# Interface mutations in a minibinder against an EthD domain-containing protein

## The starting design

The starting design is a 73-residue minibinder that rests two helices against its target, an EthD domain-containing protein.

Target sequence: MSTKLVVMYPKPADPAQFDSYFRGTHAPLVAKMPGLRSSSFGPVSGPDGGEGPYFWIFVGTWDSKDALGAALSSPEGQTAVADIPNYSPDAPTIAVIDSTDV

Starting binder sequence: SELNAFIQFLYQYAVAFRRFRRRRGITRPITGPRKGRRALRVAPIAKRHFRRNGIEPTVANQKRFLREYFRRQ

Backbone model:
């Protein structure tokens, strides 16, 4: 059992700039967060290849809710969260999953 | 949940603090642990305020709290 943080971003005014900034600046900040087991991120489409309900999704995995909370309270976590408005001026949707792998 | 409200508050704090600095003419990026310590000091104050007054920690209520907080700074 693990805990996943899911951050779902709306379509920005400049998708290419979002992509470049996220990959080049934001993702390296996220990678420094303590306890992060794995992460994935990228552009989103619907199941038929059309537009999806979001532009971009990040998923990060920690061992537990306590581990995620500790990561968010760390200097590295605070830096990563504070960076979000630099590339996503529109608020993302944030969810936490109590995850079971099958 | 409590964790979801905390995460949302950290994001809303980042937005409010950036606006506060812009109003004071500060445009340089915020980096390092000093920034993190400020949000972590304010989060429990907000949580206690919401709890004492029976206020749900919705996005709207968090934004209202932070507008007042930064108005007083």

Helix 1 supplies most of the interface. Binder L3 lies against target K65, L68 and V96, and binder I7 bridges a target helix at L72 and a strand at I94. Binder L10 meets target Q78, while binder Y11 sits among target I84, P85, A91 and P92. Binder A14, V15 and R18 surround target P85, with R18 hydrogen bonding to its backbone. From helix 2, binder P33 touches target P75, and binder L40 rests on target S73 and Q78.

All structures and effects are computed rather than measured, and each outcome comes from comparing predicted interfaces. Every step mutates the working design, the best variant up to that point, and is judged against it.

## Step 1: L3→P and R18→Q

Together, L3→P and R18→Q make predicted binding weaker. Binder L3 had packed against target K65, L68 and V96, and binder R18 had bonded to the backbone of target P85. The variant cannot be placed reliably, so its contacts are unknown. Proline may disturb the start of helix 1, although the mutations are not tested separately here. Neither is kept.

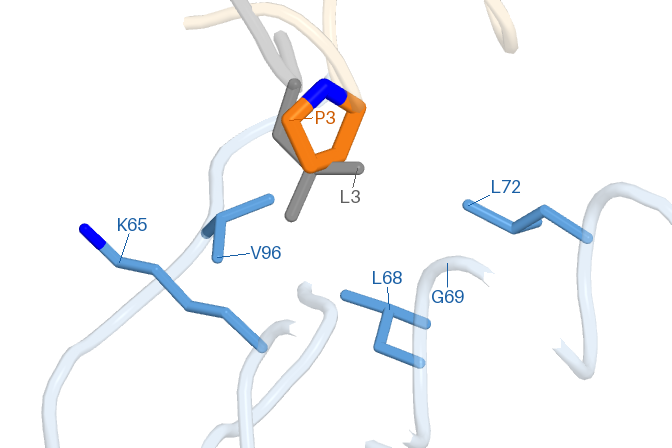
L3→P near target K65, L68 and V96, with the old side chain in gray, the new one in orange and target residues in blue. Only one of the repeated predictions is pictured each time, with dashes for its possible hydrogen bonds; the text goes by what most predictions agree on, which may be fewer bonds.

## Step 2: A39→Y

A39→Y in the binder is expected to lower affinity for the target. The alanine, in helix 2, only grazes target Q78, and the tyrosine variant has no dependable docked position. There may be too little room for an aromatic ring. Alanine stays.

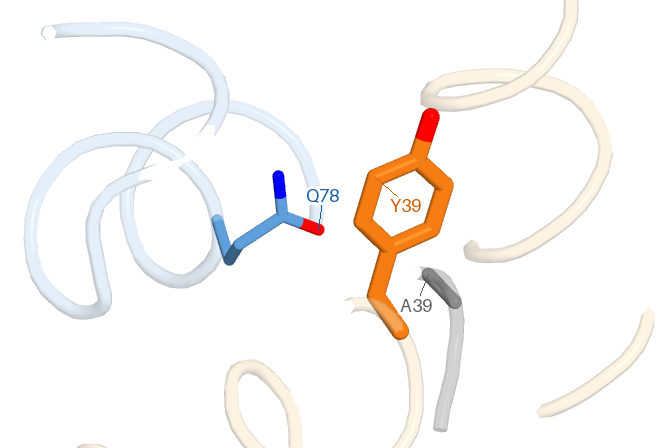
A39→Y beside target Q78.

## Step 3: L3→K, A16→D and R41→E

Combining L3→K, A16→D and R41→E greatly weakens modelled binding, and the arrangement of the complex becomes uncertain. Of the replaced residues, only L3 had steady target contacts. Lysine there would bring a positive charge near target K65 and the nonpolar L68 and V96, but the new acidic residues could also unsettle the binder's fold. The set is discarded.

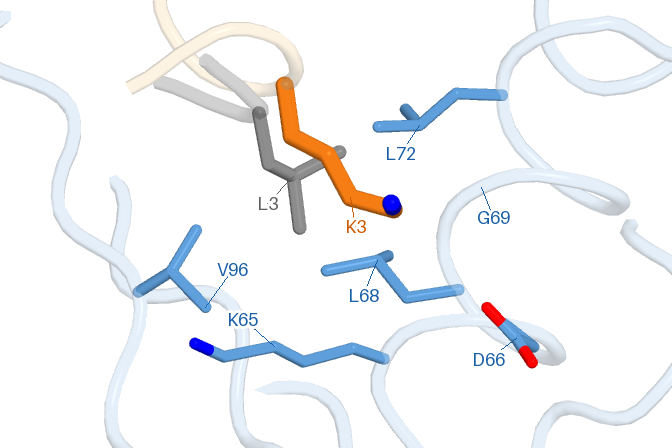
L3→K near target K65, L68 and V96.

## Step 4: L10→R

For the binder carrying L10→R, predicted association with the target is strongly disfavored relative to the working design. The leucine had packed against target Q78 from the middle of helix 1, and no reliable complex emerges with arginine. A long, charged side chain probably fits poorly so near the nonpolar target L72 and V81. Leucine is retained.

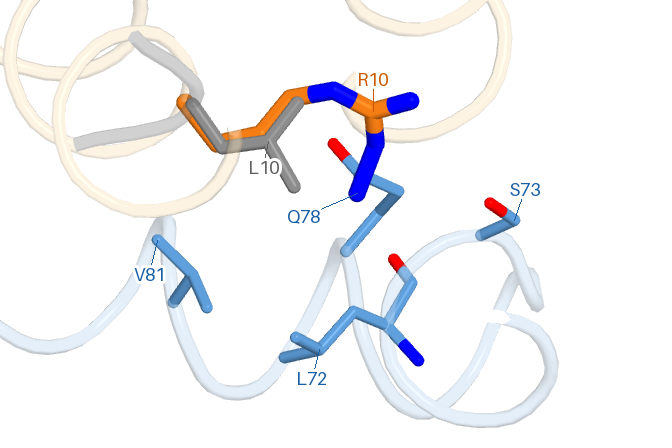
L10→R with target L72, S73, Q78 and V81.

## Step 5: L40→R

L40→R makes computed binding much weaker. The leucine had rested against target S73 and Q78, whereas the variant finds no well-defined placement. Arginine's length or charge may be hard to accommodate where helix 2 approaches the target. The working design is unchanged.

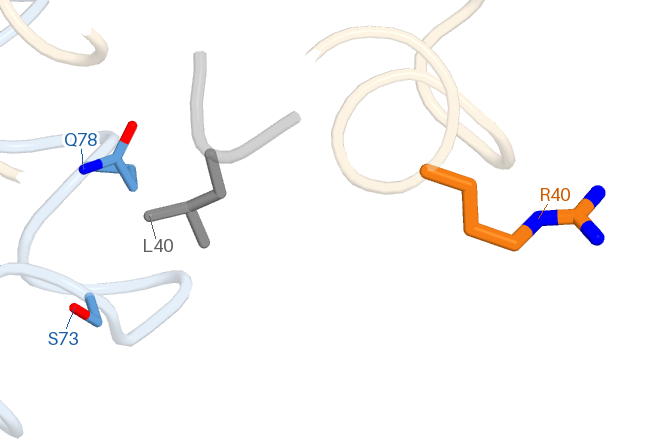
L40→R beside target S73 and Q78, with the variant superimposed on the earlier design's pose.

## Step 6: I7→E and K35→Y

I7→E and K35→Y in the binder are expected to lower affinity sharply, and the variant's contacts cannot be assigned. Binder I7 had packed on target L72 and I94, while binder K35 had no lasting contact. The cost of burying a carboxylate among nonpolar side chains is a likely cause, though the tyrosine may contribute. Both are dropped.

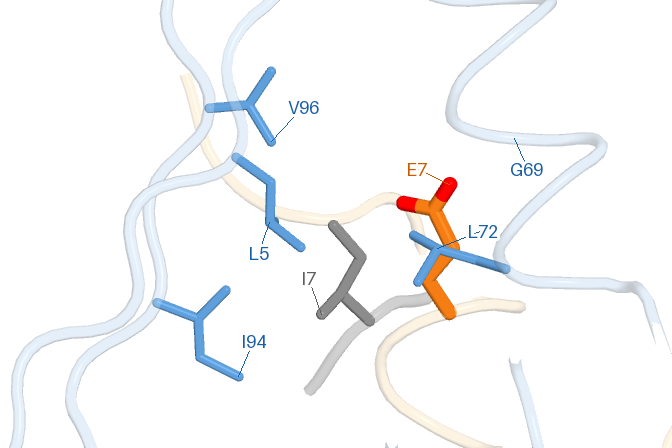
I7→E among target L5, L72, I94 and V96.

## Step 7: Q8→W and Y11→F

The pair Q8→W and Y11→F has essentially no effect on predicted binding. Binder Q8 had only brushed target I94, whereas tryptophan packs on target T93 and I94. At binder position 11, phenylalanine keeps target I84 and P92 but exchanges P85 and A91 for V7, V81 and I94. Other contacts rearrange, with binder L3 losing target L68 and V96, so gains and losses may cancel. Neither mutation is carried forward.

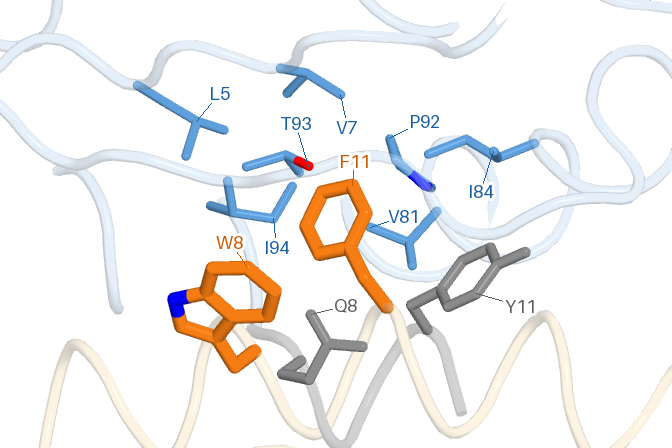
Y11→F and Q8→W with target V7, V81, I84, P92, T93 and I94.

## Step 8: N4→I

With N4→I, modelled association is strongly favored over the working design. The asparagine had scarcely reached target A95 and V96, but isoleucine packs on I94 and V96 of that strand. A branched nonpolar side chain plausibly covers this hydrophobic surface better than a polar amide does. Elsewhere, binder Y11 gains a hydrogen bond to the backbone of target P89, and binder R18 loses its bond to target P85. N4→I enters the working design.

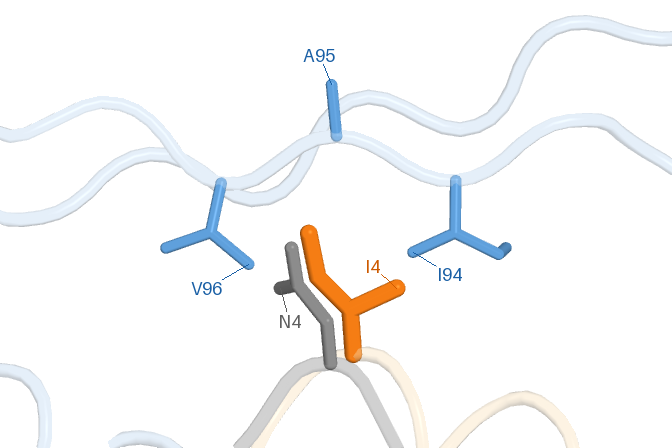
N4→I against target I94, A95 and V96.

## Step 9: L40→G and H49→Y

L40→G with H49→Y makes predicted binding much weaker and leaves the binder without a trustworthy position on the target. Glycine removes the side chain that had met target S73 and Q78, and it may loosen helix 2. Binder H49 had no steady target contact, but an effect of its replacement cannot be excluded. The pair is not adopted.

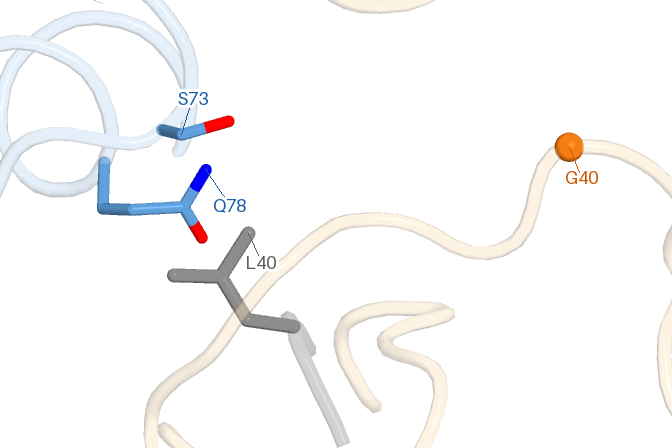
L40→G near target S73 and Q78, with the variant overlaid on the earlier design's pose.

## Step 10: L3→F, A14→L and R18→K

L3→F, A14→L and R18→K together are expected to lower affinity. The binder shifts, and its position 3 moves from target K65, L68 and V96 to L72, V81 and I94. Binder position 14 keeps target P85 but loses A82, and lysine lacks the arginine's contacts with target P85 and N86. Binder I4 also comes away from target I94 and V96, suggesting that the added bulk displaces useful packing. The working design stands.

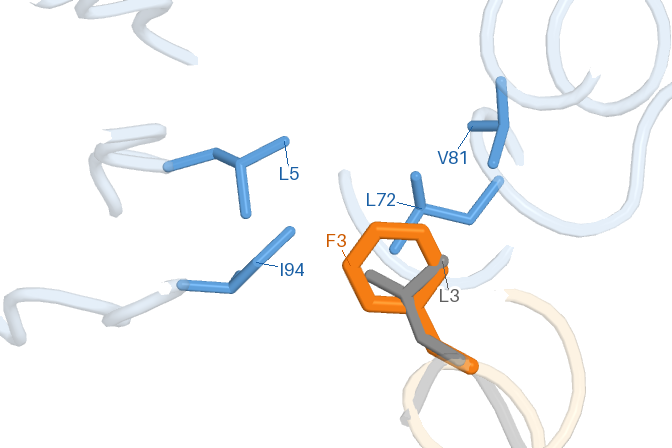
L3→F with target L5, L72, V81 and I94, with the old binder superimposed on the new pose.

## Step 11: F6→N, K35→R and G36→S

The combination of F6→N, K35→R and G36→S greatly weakens computed binding. The binder changes position, losing the packing of F6 on target L72 and of K35 on target A82. The new serine hydrogen bonds to target N86 and the A82 backbone, and binder Y11 gains bonds to the target backbone. These polar contacts may fail to repay the lost packing, though no single mutation can be blamed. All are set aside.

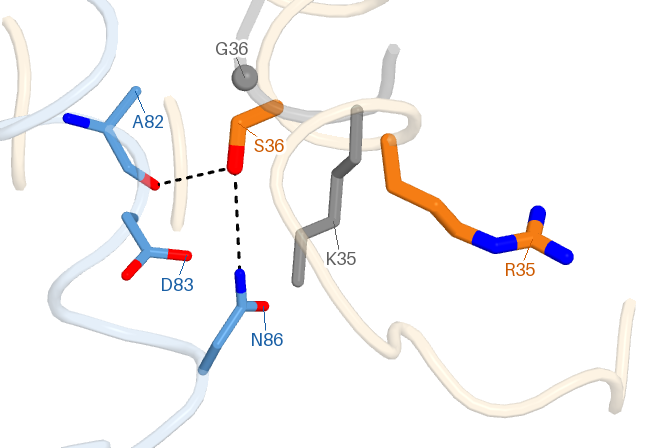
G36→S and K35→R near target A82, D83 and N86, with the old binder overlaid on the new pose.

## Step 12: P33→A

For the binder carrying P33→A, predicted association is on par with the working design, in which the proline has no steady target contact. Alanine makes a hydrogen bond through its backbone to target T79, and binder R18 regains its bond to the target P85 backbone. Binder A14 loses target A82, which may offset these gains. Proline is kept.

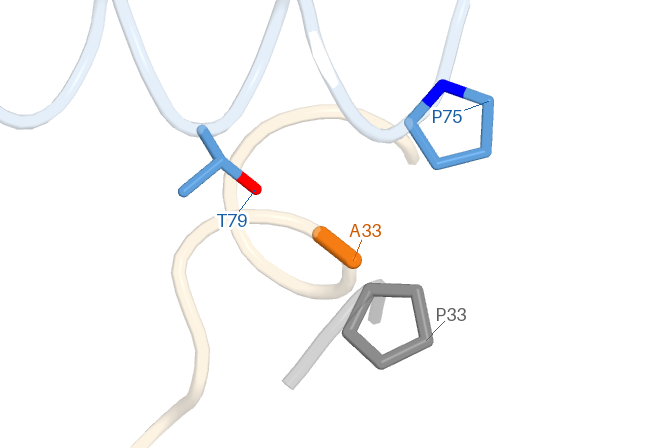
P33→A near target P75 and T79.

## Step 13: I7→F and G32→S

I7→F with G32→S makes modelled binding stronger. Phenylalanine keeps the isoleucine's contacts with target L72 and I94 and also reaches target L5, V7, V81 and I84. Binder position 32 has no persistent contact before or after, while the backbone of binder G36 gains a hydrogen bond to target Q78. Fuller occupation of the hydrophobic pocket could explain the gain, but the serine's share is not isolated. Both mutations are carried forward.

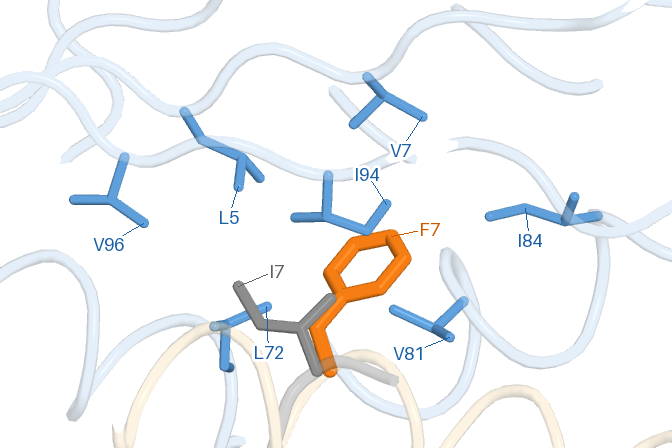
I7→F among target L5, V7, L72, V81, I84 and I94.

## Step 14: F7→I, K35→V and L40→G

F7→I, K35→V and L40→G in the binder are expected to raise affinity substantially. The restored isoleucine gives up target V7 and I84 but holds L5, L72, V81 and I94. Valine packs on target A82, which the lysine had ceased to touch, and glycine leaves target S73 and only skims Q78. Binder S32 now hydrogen bonds to target D83, and binder Y11 to the backbone of target A91.

Helix 2 may settle more favorably when S32, V35 and G40 occur together. L40→G also belonged to the strongly disfavored pair in step 9, so neither result can be assigned to it alone. All three mutations enter the working design.

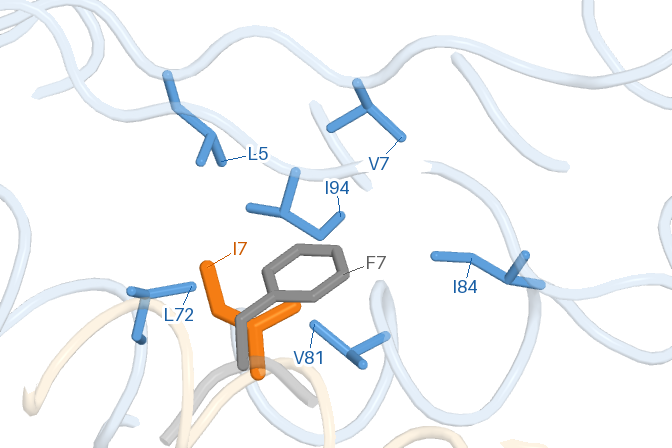
F7→I among target L5, V7, L72, V81, I84 and I94.

## Step 15: R18→M

R18→M has no appreciable effect on predicted binding. The arginine had hydrogen bonded to target N86 and the A82 backbone, whereas methionine makes no lasting contact. These bonds appear to add little, perhaps because water competes for them at the interface edge. Arginine stays.

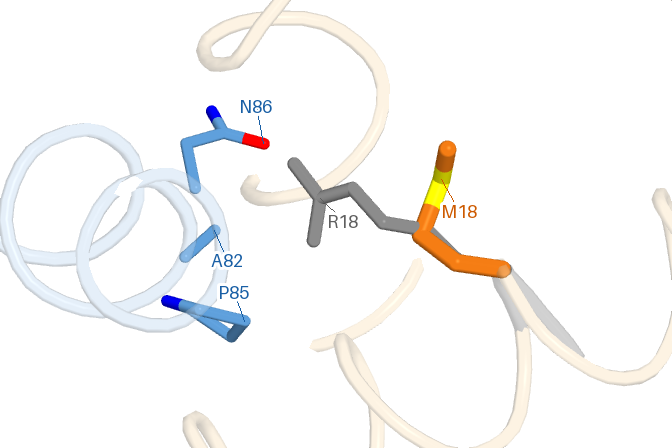
R18→M near target A82, P85 and N86.

## Step 16: L10→I and R18→Q

With L10→I and R18→Q, computed association roughly matches the working design. Isoleucine keeps target V81 and trades Q78 for A82, preserving nonpolar packing. Glutamine loses the arginine's hydrogen bonds, again suggesting that they are dispensable. Neither mutation is adopted.

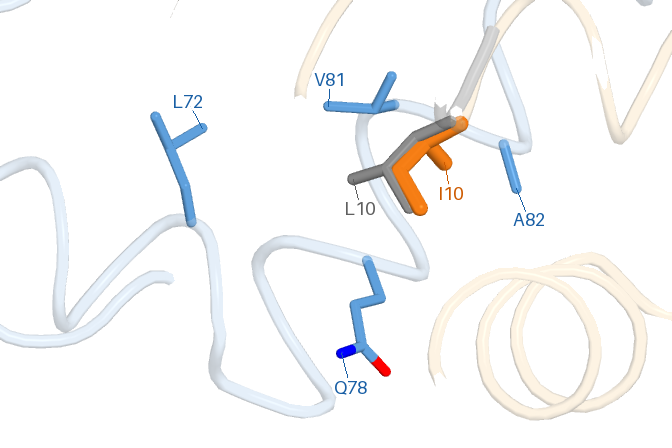
L10→I with target L72, Q78, V81 and A82.

## Step 17: Q12→M

Q12→M leaves modelled binding about the same. The glutamine only brushes target A91 and methionine has no steady contact, so this binder position probably contributes little. Glutamine is retained.

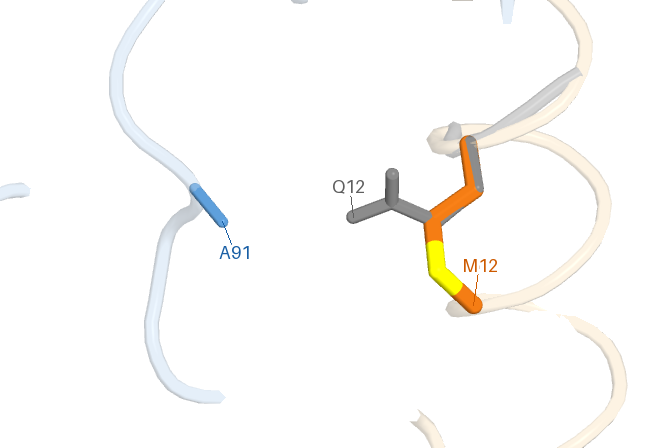
Q12→M near target A91.

## The final design and the target's preferences

The best design overall comes from step 14. It differs from the start by N4→I, G32→S, K35→V and L40→G, has a confidently modelled interface, and is predicted to bind far better.

Final binder sequence: SELIAFIQFLYQYAVAFRRFRRRRGITRPITSPRVGRRAGRVAPIAKRHFRRNGIEPTVANQKRFLREYFRRQ

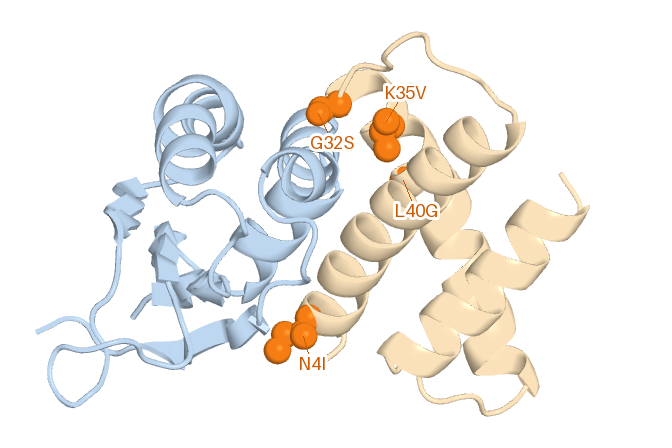
The final complex, with the target in pale blue, the binder in pale orange and side chains that differ from the start as orange spheres.

The predictions favor a continuous nonpolar face on helix 1, formed by binder L3, I4, F6, I7 and L10, over target L5, L68, L72, V81, I94 and V96. Isoleucine at position 4 has the clearest individual support. Position 7 accommodates isoleucine or phenylalanine, and position 10 leucine or isoleucine. An aromatic ring at position 11 packs on target I84 and P92, and tyrosine also bonds to the target loop backbone at S88, P89 and A91. The small binder residues A14 and V15 cover target P85, while positions 12, 18 and 33 tolerate some change.

On helix 2, the predictions favor small side chains in combination: serine at 32 bonding to target D83 and N86, valine at 35 against target A82, and glycine at 40. They disfavor arginine at binder position 10 or 40 and tyrosine at 39. With less certainty, because the mutations came in groups, they also argue against proline or lysine at 3, asparagine at 6, glutamate at 7, and added bulk at 3 and 14 together.